The starting design was a nanobody that sat with all three CDRs against ThiS, a small sulfur carrier protein from Moorella. The structures and binding outcomes described here all came from computational prediction, and none was measured.

Target sequence: MKVLLNGREEDVPTSVTIEQLLNSKKITPGAVIVVVNSEVVKRELWPDFVIKEQDQVEVIRIVGGG

Starting nanobody: QVQLVESGGGLVQAGASLRLSCAASGSSPSIRVKRVGWYRQAPGKQRELVAAIREVTGSTNYADSVKGRFTISRDRAKNMVYLQMNSLKPEDTAVYYCNFRYIYRATLSSSWGQGTQVTVSS

This is the structural model for those sequences.
Amino acid sequence: MKVLLNGREEDVPTSVTIEQLLNSKKITPGAVIVVVNSEVVKRELWPDFVIKEQDQVEVIRIVGGG
Amino acid sequence: QVQLVESGGGLVQAGASLRLSCAASGSSPSIRVKRVGWYRQAPGKQRELVAAIREVTGSTNYADSVKGRFTISRDRAKNMVYLQMNSLKPEDTAVYYCNFRYIYRATLSSSWGQGTQVTVSS
């Protein structure tokens, strides 16, 4: 299915969760915040947050010293 | 946001079977179901978990008192949750409530049905 990931269209598996998406891209969970459709999704919800077609997903790296 | 309607309750004799149904409606693009389940409350007692199923993995959890007798199932296409209750006992007498736990606008929420009465006579 098609989603917008950081402003670019990307094909992802249907029924993929935020947790699974980050794992597939080898992203350390503590290193990022995730925003879906302008809402911050807390890390504890990622295993159950199924990404839907045309979701706007932003994965934002947490920068130390911020 | 999620509206739930239970059905299938009634009065039965001990040893009988019943199947409870829960119809969910009120969809939104923002809703992600986390867990669905059944709870029950007998008069004068606290509401207790009977059975739950995690949406993503399909893993189930049952109260010890119902293991081997009750089965929860999920039909995502029809947005239904079922509870098959076999070998019913008088101690299963309660109001049974459907519960959806879901993520809406990145916040964890719950919806409950109105309940359906199950009465098991000896």

Residues are numbered sequentially along each chain, with no antibody scheme. CDR1 lay along a target loop, where Pro29 and Ile31 made backbone hydrogen bonds to the target's Lys52. Beside them, Arg32 packed against the target's Phe49, Val50 and Lys52, hydrogen-bonded to the Val50 backbone and formed a salt bridge with Asp55. The target's Asp48, in a helix, paired with both Lys34 of CDR1 and Arg54 of CDR2, while the binder's Val56 rested on it and on Thr17. From CDR3, Ile103 covered the target's Leu45, Asp48 and Phe49, Arg105 formed a salt bridge with Glu39, and Ala106 touched Val41.

With I31T/I103L, the predicted interface was far worse than that of the starting design. No reliable pose emerged, so the new contacts could not be read. Ile31 had bonded through its backbone, which threonine retains, but leucine branches differently from isoleucine and may have fitted the target's Leu45 and Phe49 poorly. Either mutation could have been responsible.

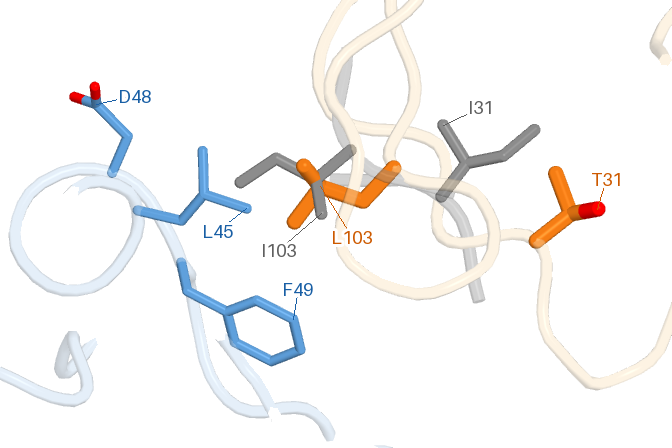
I103L and I31T near the target's Leu45, Asp48 and Phe49, with old side chains gray, new ones orange and target residues blue. In every panel, a dashed line is a polar contact in that particular model; the text follows the consensus of the predictions, so the two can differ.

The sequence containing K34G/I103T was predicted to bind far more loosely, and it found no settled position on the target. Glycine removed the side chain that had paired with the target's Asp48, while threonine put a hydroxyl where Ile103 had offered hydrocarbon to Leu45 and Phe49.

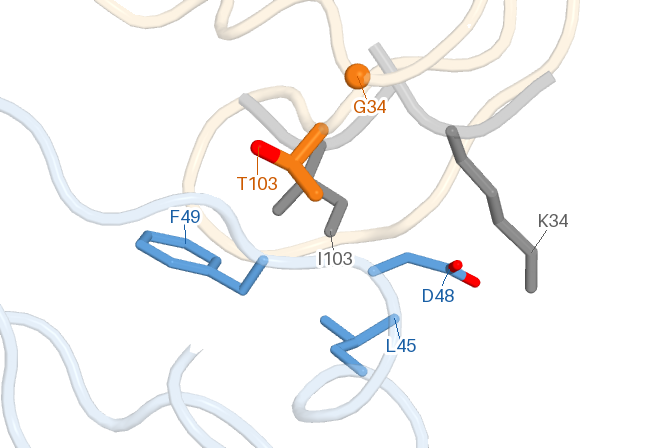
I103T and K34G beside the target's Leu45, Asp48 and Phe49.

Predicted affinity after P29R/R32N was essentially unchanged, and the starting design remained the running best. Asn32 kept the packing on the target's Phe49 and Val50 and the bond to the Val50 backbone. It also hydrogen-bonded to Lys52, where Arg32 had brought two positive charges together. Arg29 took over the salt bridge to Asp55, packed on Lys52 and reached the Glu53 backbone, although the binder's Ile31 lost its hydrogen bond. It looked like an even trade, with one arginine covering for the other.

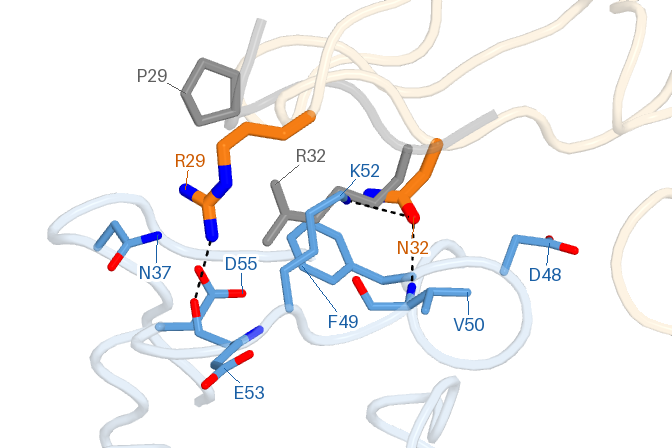
R32N and P29R with the target's Phe49, Val50, Lys52, Glu53 and Asp55.

With R32H/K34Y, affinity was expected to fall steeply. The complex could not be placed with confidence. Both mutations replaced a flexible, positive side chain with a largely neutral ring, probably leaving the target's Asp55 without its partner and Asp48 with one fewer.

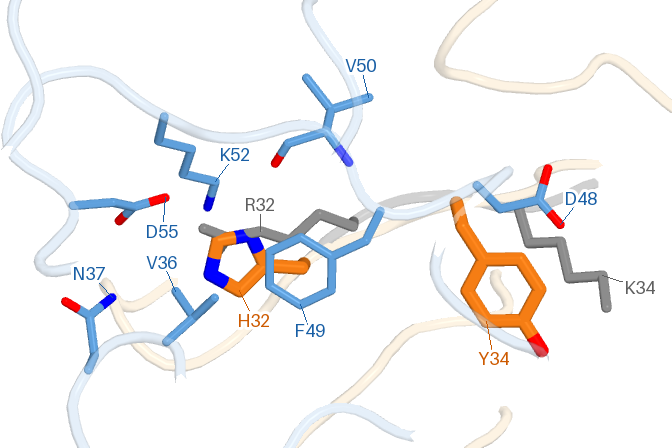
R32H and K34Y near the target's Asp48, Phe49, Val50, Lys52 and Asp55.

Between the running best and the R54Y/R105G variant, the better predicted binder was the running best. The variant gave up two salt bridges, to the target's Asp48 and Glu39, which neither tyrosine nor glycine can make. Its pose was uncertain, though the setback was smaller than the earlier ones.

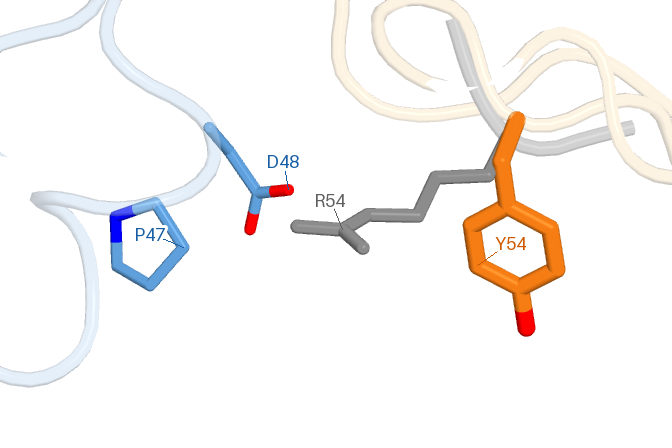
R54Y beside the target's Pro47 and Asp48.

The modelled interface for K34N/I103Y was far worse than that of the running best, with no dependable pose. Asparagine removed a charge next to the target's Asp48, and tyrosine may have been too bulky for the spot Ile103 had filled against Leu45 and Phe49.

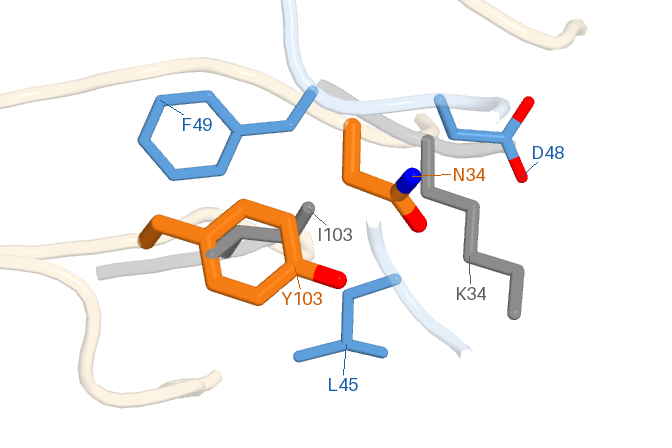
I103Y and K34N near the target's Leu45, Asp48 and Phe49.

The sequence containing K34A/S110D was predicted to bind more tightly, and it became the running best. Ala34 still packed against the target's Asp48 but made no salt bridge, and position 110 had no lasting target contact as either residue. Elsewhere, the close approach of like charges between the binder's Arg32 and the target's Lys52 disappeared. With Arg54 already serving Asp48, the lysine may have been surplus, though the gain could not be assigned to either mutation. Its dispensability suggested that the earlier losses involving position 34 owed much to the accompanying mutations at 32 or 103.

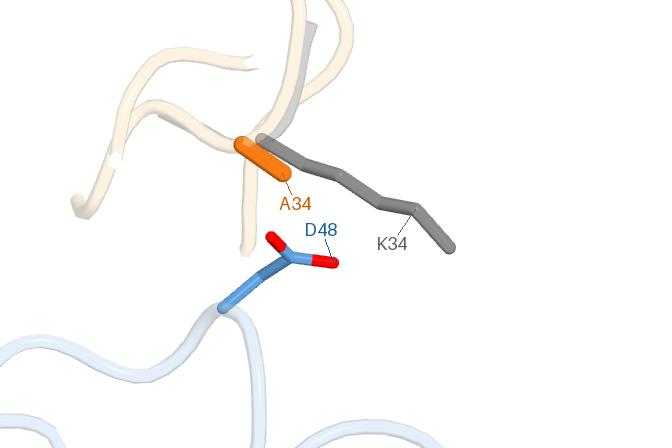
K34A next to the target's Asp48.

Computed affinity after S28G/P29H improved, and both mutations were carried forward. Ser28 had only grazed the target's Lys52, whereas Gly28 made a backbone hydrogen bond to it. His29 kept the backbone bond that proline had made, added packing against Lys52 and hydrogen-bonded to the backbone of Glu53. Freeing the chain from proline's ring while supplying a polar side chain plausibly let CDR1 follow this target loop more closely.

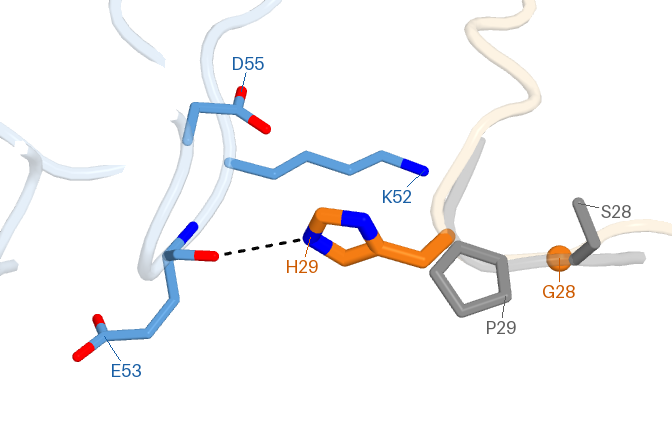
P29H and S28G with the target's Lys52, Glu53 and Asp55.

With H29P/S109E, affinity was expected to decrease. Restoring proline kept the backbone bond from position 29 to the target's Lys52, but lost the packing on that residue and the bond to Glu53. The binder's Gly28 lost its hydrogen bond too. Position 109 stayed out of regular contact, so the reversal at 29 was the likelier cause.

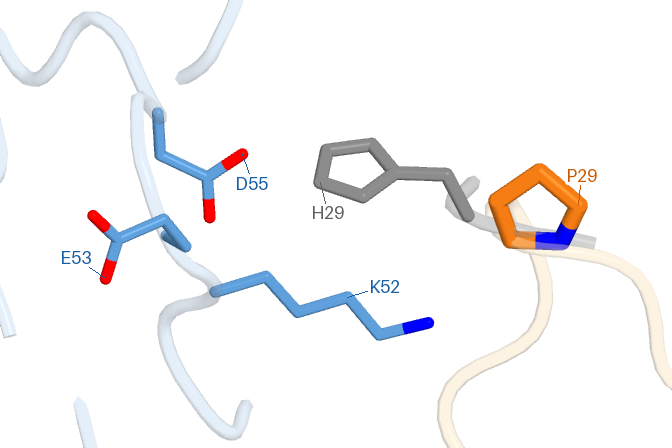
H29P beside the target's Lys52, Glu53 and Asp55.

Of the running best and the H29Q/R32E variant, the running best was by far the stronger predicted binder. The variant had no convincing pose. Glutamate reversed the charge that had paired with the target's Asp55, probably turning attraction into repulsion. Unlike the arginine tried earlier at position 29, glutamine could offer no replacement salt bridge.

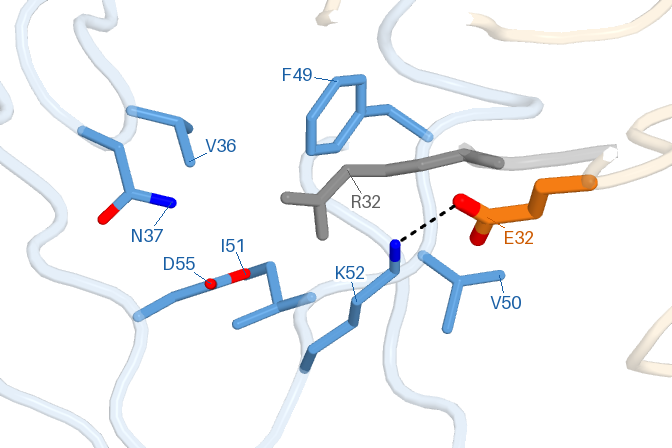
R32E near the target's Phe49, Val50, Lys52 and Asp55.

For R54K/I103Q, the predicted interface was far worse than that of the running best, and its geometry was unresolved. Arg54 had by then been bonding to the target's Pro47 backbone as well as to Asp48, a double role that suits a guanidinium better than lysine's single amine. Glutamine, meanwhile, brought a polar amide to the hydrophobic patch at Leu45 and Phe49.

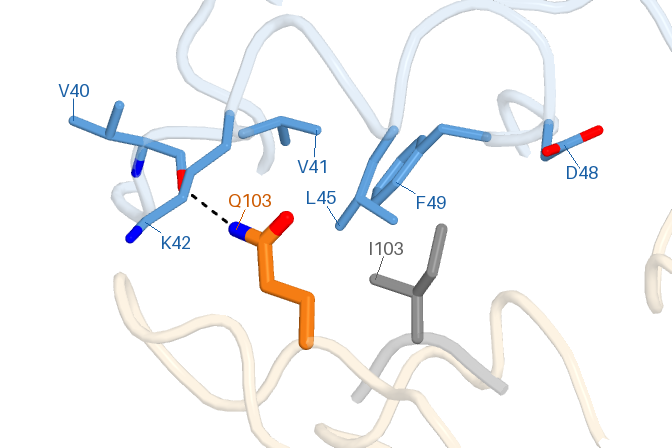
I103Q with the target's Val41, Leu45, Asp48 and Phe49.

The sequence containing G28S/V33I was predicted to bind about as tightly as the running best, and it was not kept. Ser28 preserved the backbone bond to the target's Lys52, and Ile33 only brushed Asp48, as valine had. Glycine thus appeared unnecessary for that bond, which pointed to His29 as the more useful half of S28G/P29H.

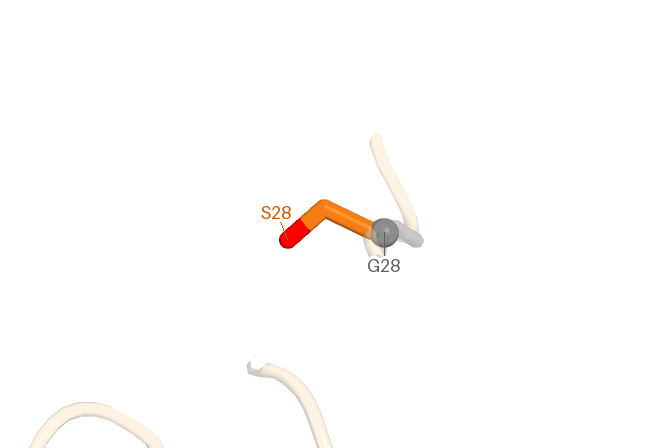
G28S, with no target residue near enough to be drawn.

Predicted affinity after V33I/Y104D improved, making this variant the running best. Ile33 again only skimmed the target's Asp48, and position 104 had no persistent contact before or after. The one addition was that the binder's neighboring Arg105 packed against the target's Glu39. Since V33I had just appeared in a neutral variant, Asp104 may have helped by adjusting CDR3, but the contacts did not really explain the gain.

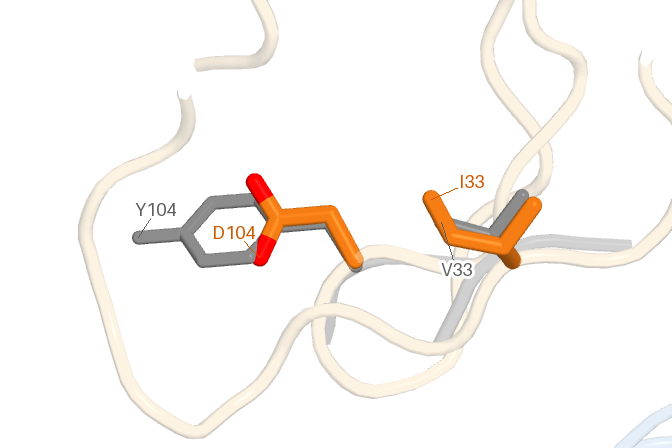
V33I and Y104D, with no target residue within drawing distance.

With I31S/I103L, affinity was expected to drop sharply, and no trustworthy pose remained. Serine could in principle have kept the backbone bond to the target's Lys52, so suspicion again fell on leucine's fit against Leu45 and Phe49. Both Leu103 variants also replaced Ile31 with a small polar residue, however, and that side chain may have supported CDR1.

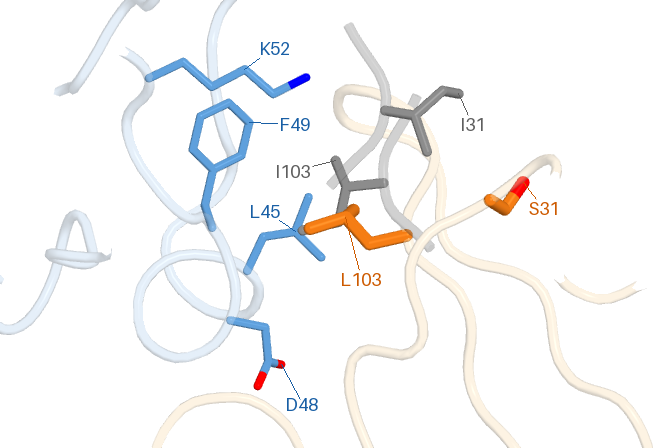
I103L and I31S near the target's Leu45, Asp48, Phe49 and Lys52.

Between the running best and the R32L/A106V variant, the prediction strongly favored the running best. The variant could not be positioned reliably. Leucine might pack on the target's Phe49, but its side chain can neither bond to the Val50 backbone nor pair with Asp55. Valine may also have crowded the target's Val41, where Ala106 had rested.

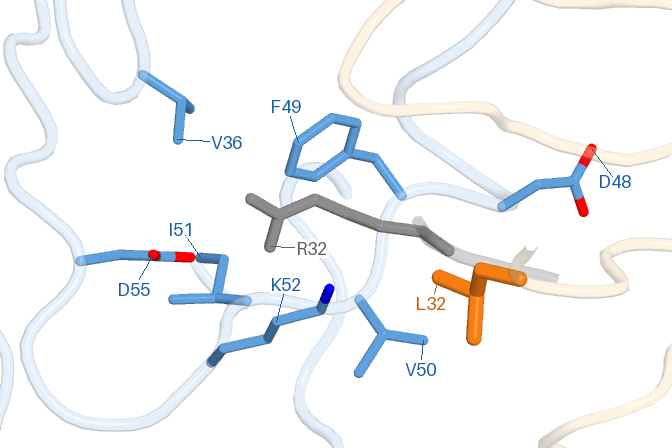
R32L beside the target's Phe49, Val50, Lys52 and Asp55.

The computed interface for R32H/I103G was far worse than that of the running best, again without a credible pose. Histidine probably could not reproduce arginine's bonds to the target's Val50 and Asp55, and glycine left nothing to cover Leu45 and Phe49.

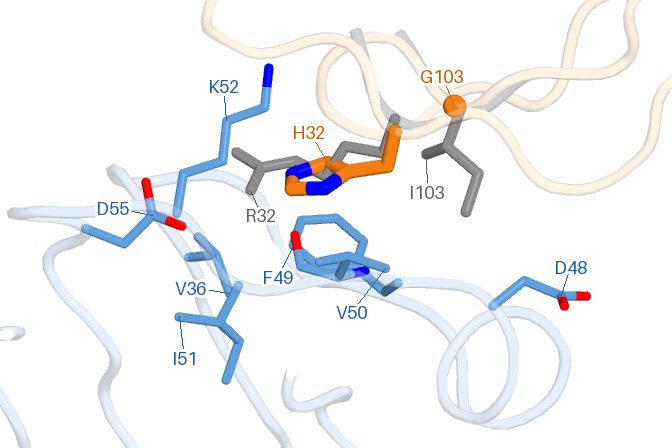
R32H and I103G, laid onto the earlier design's pose, with the target's Asp48, Phe49, Val50, Lys52 and Asp55.

The best design overall was therefore the V33I/Y104D variant, carrying S28G/P29H/V33I/K34A/Y104D/S110D relative to the start. It was predicted to bind far better than the starting nanobody, with a confidently modelled interface.

Final nanobody: QVQLVESGGGLVQAGASLRLSCAASGSGHSIRIARVGWYRQAPGKQRELVAAIREVTGSTNYADSVKGRFTISRDRAKNMVYLQMNSLKPEDTAVYYCNFRYIDRATLSDSWGQGTQVTVSS

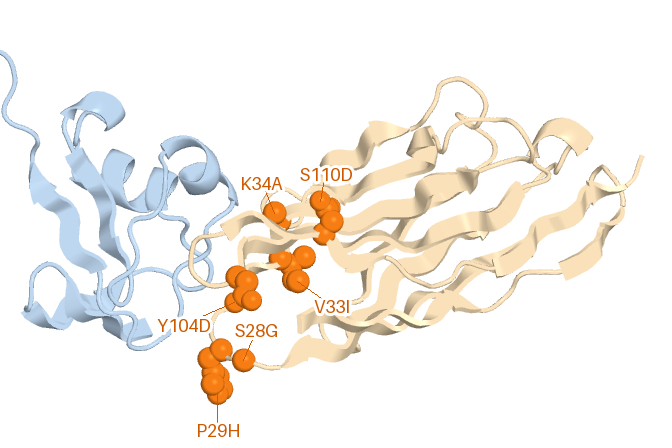
The whole final complex, with the target pale blue, the binder pale orange and side chains that differ from the start as orange spheres.

Taken together, the predictions favored a binder that covered the target's Leu45 and Phe49 with hydrocarbon and met the nearby acids with well-placed arginines. Ile103 supplied that cover, joined in the final model by Leu108 on Leu45. Every variant replacing Ile103 fared far worse, even with leucine, although each carried a second mutation. Arg32 combined packing on the target's Phe49 with bonds to the Val50 backbone and Asp55. Variants with histidine, leucine or glutamate there all did badly, and asparagine was tolerated in a variant where Arg29 supplied the salt bridge. Arg54 held the target's Asp48 and Pro47 backbone, and a small alanine sufficed at binder position 34.

Around this core, the predictions favored backbone hydrogen bonds from binder positions 29 and 31 to the target's Lys52, with histidine preferred to proline at 29, though its extra contacts did not persist in the final model. Val56 on the target's Thr17 and Asp48, Arg105 on Glu39 and Ala106 on Val41 completed the interface, and the aspartates at binder positions 104 and 110 accompanied gains without steady contacts of their own. The changes to avoid, on these predictions, were reshaping Ile103 or making it polar, pairing that with a small polar residue at 31, giving up Arg54, and leaving the target's Asp55 without a positive partner.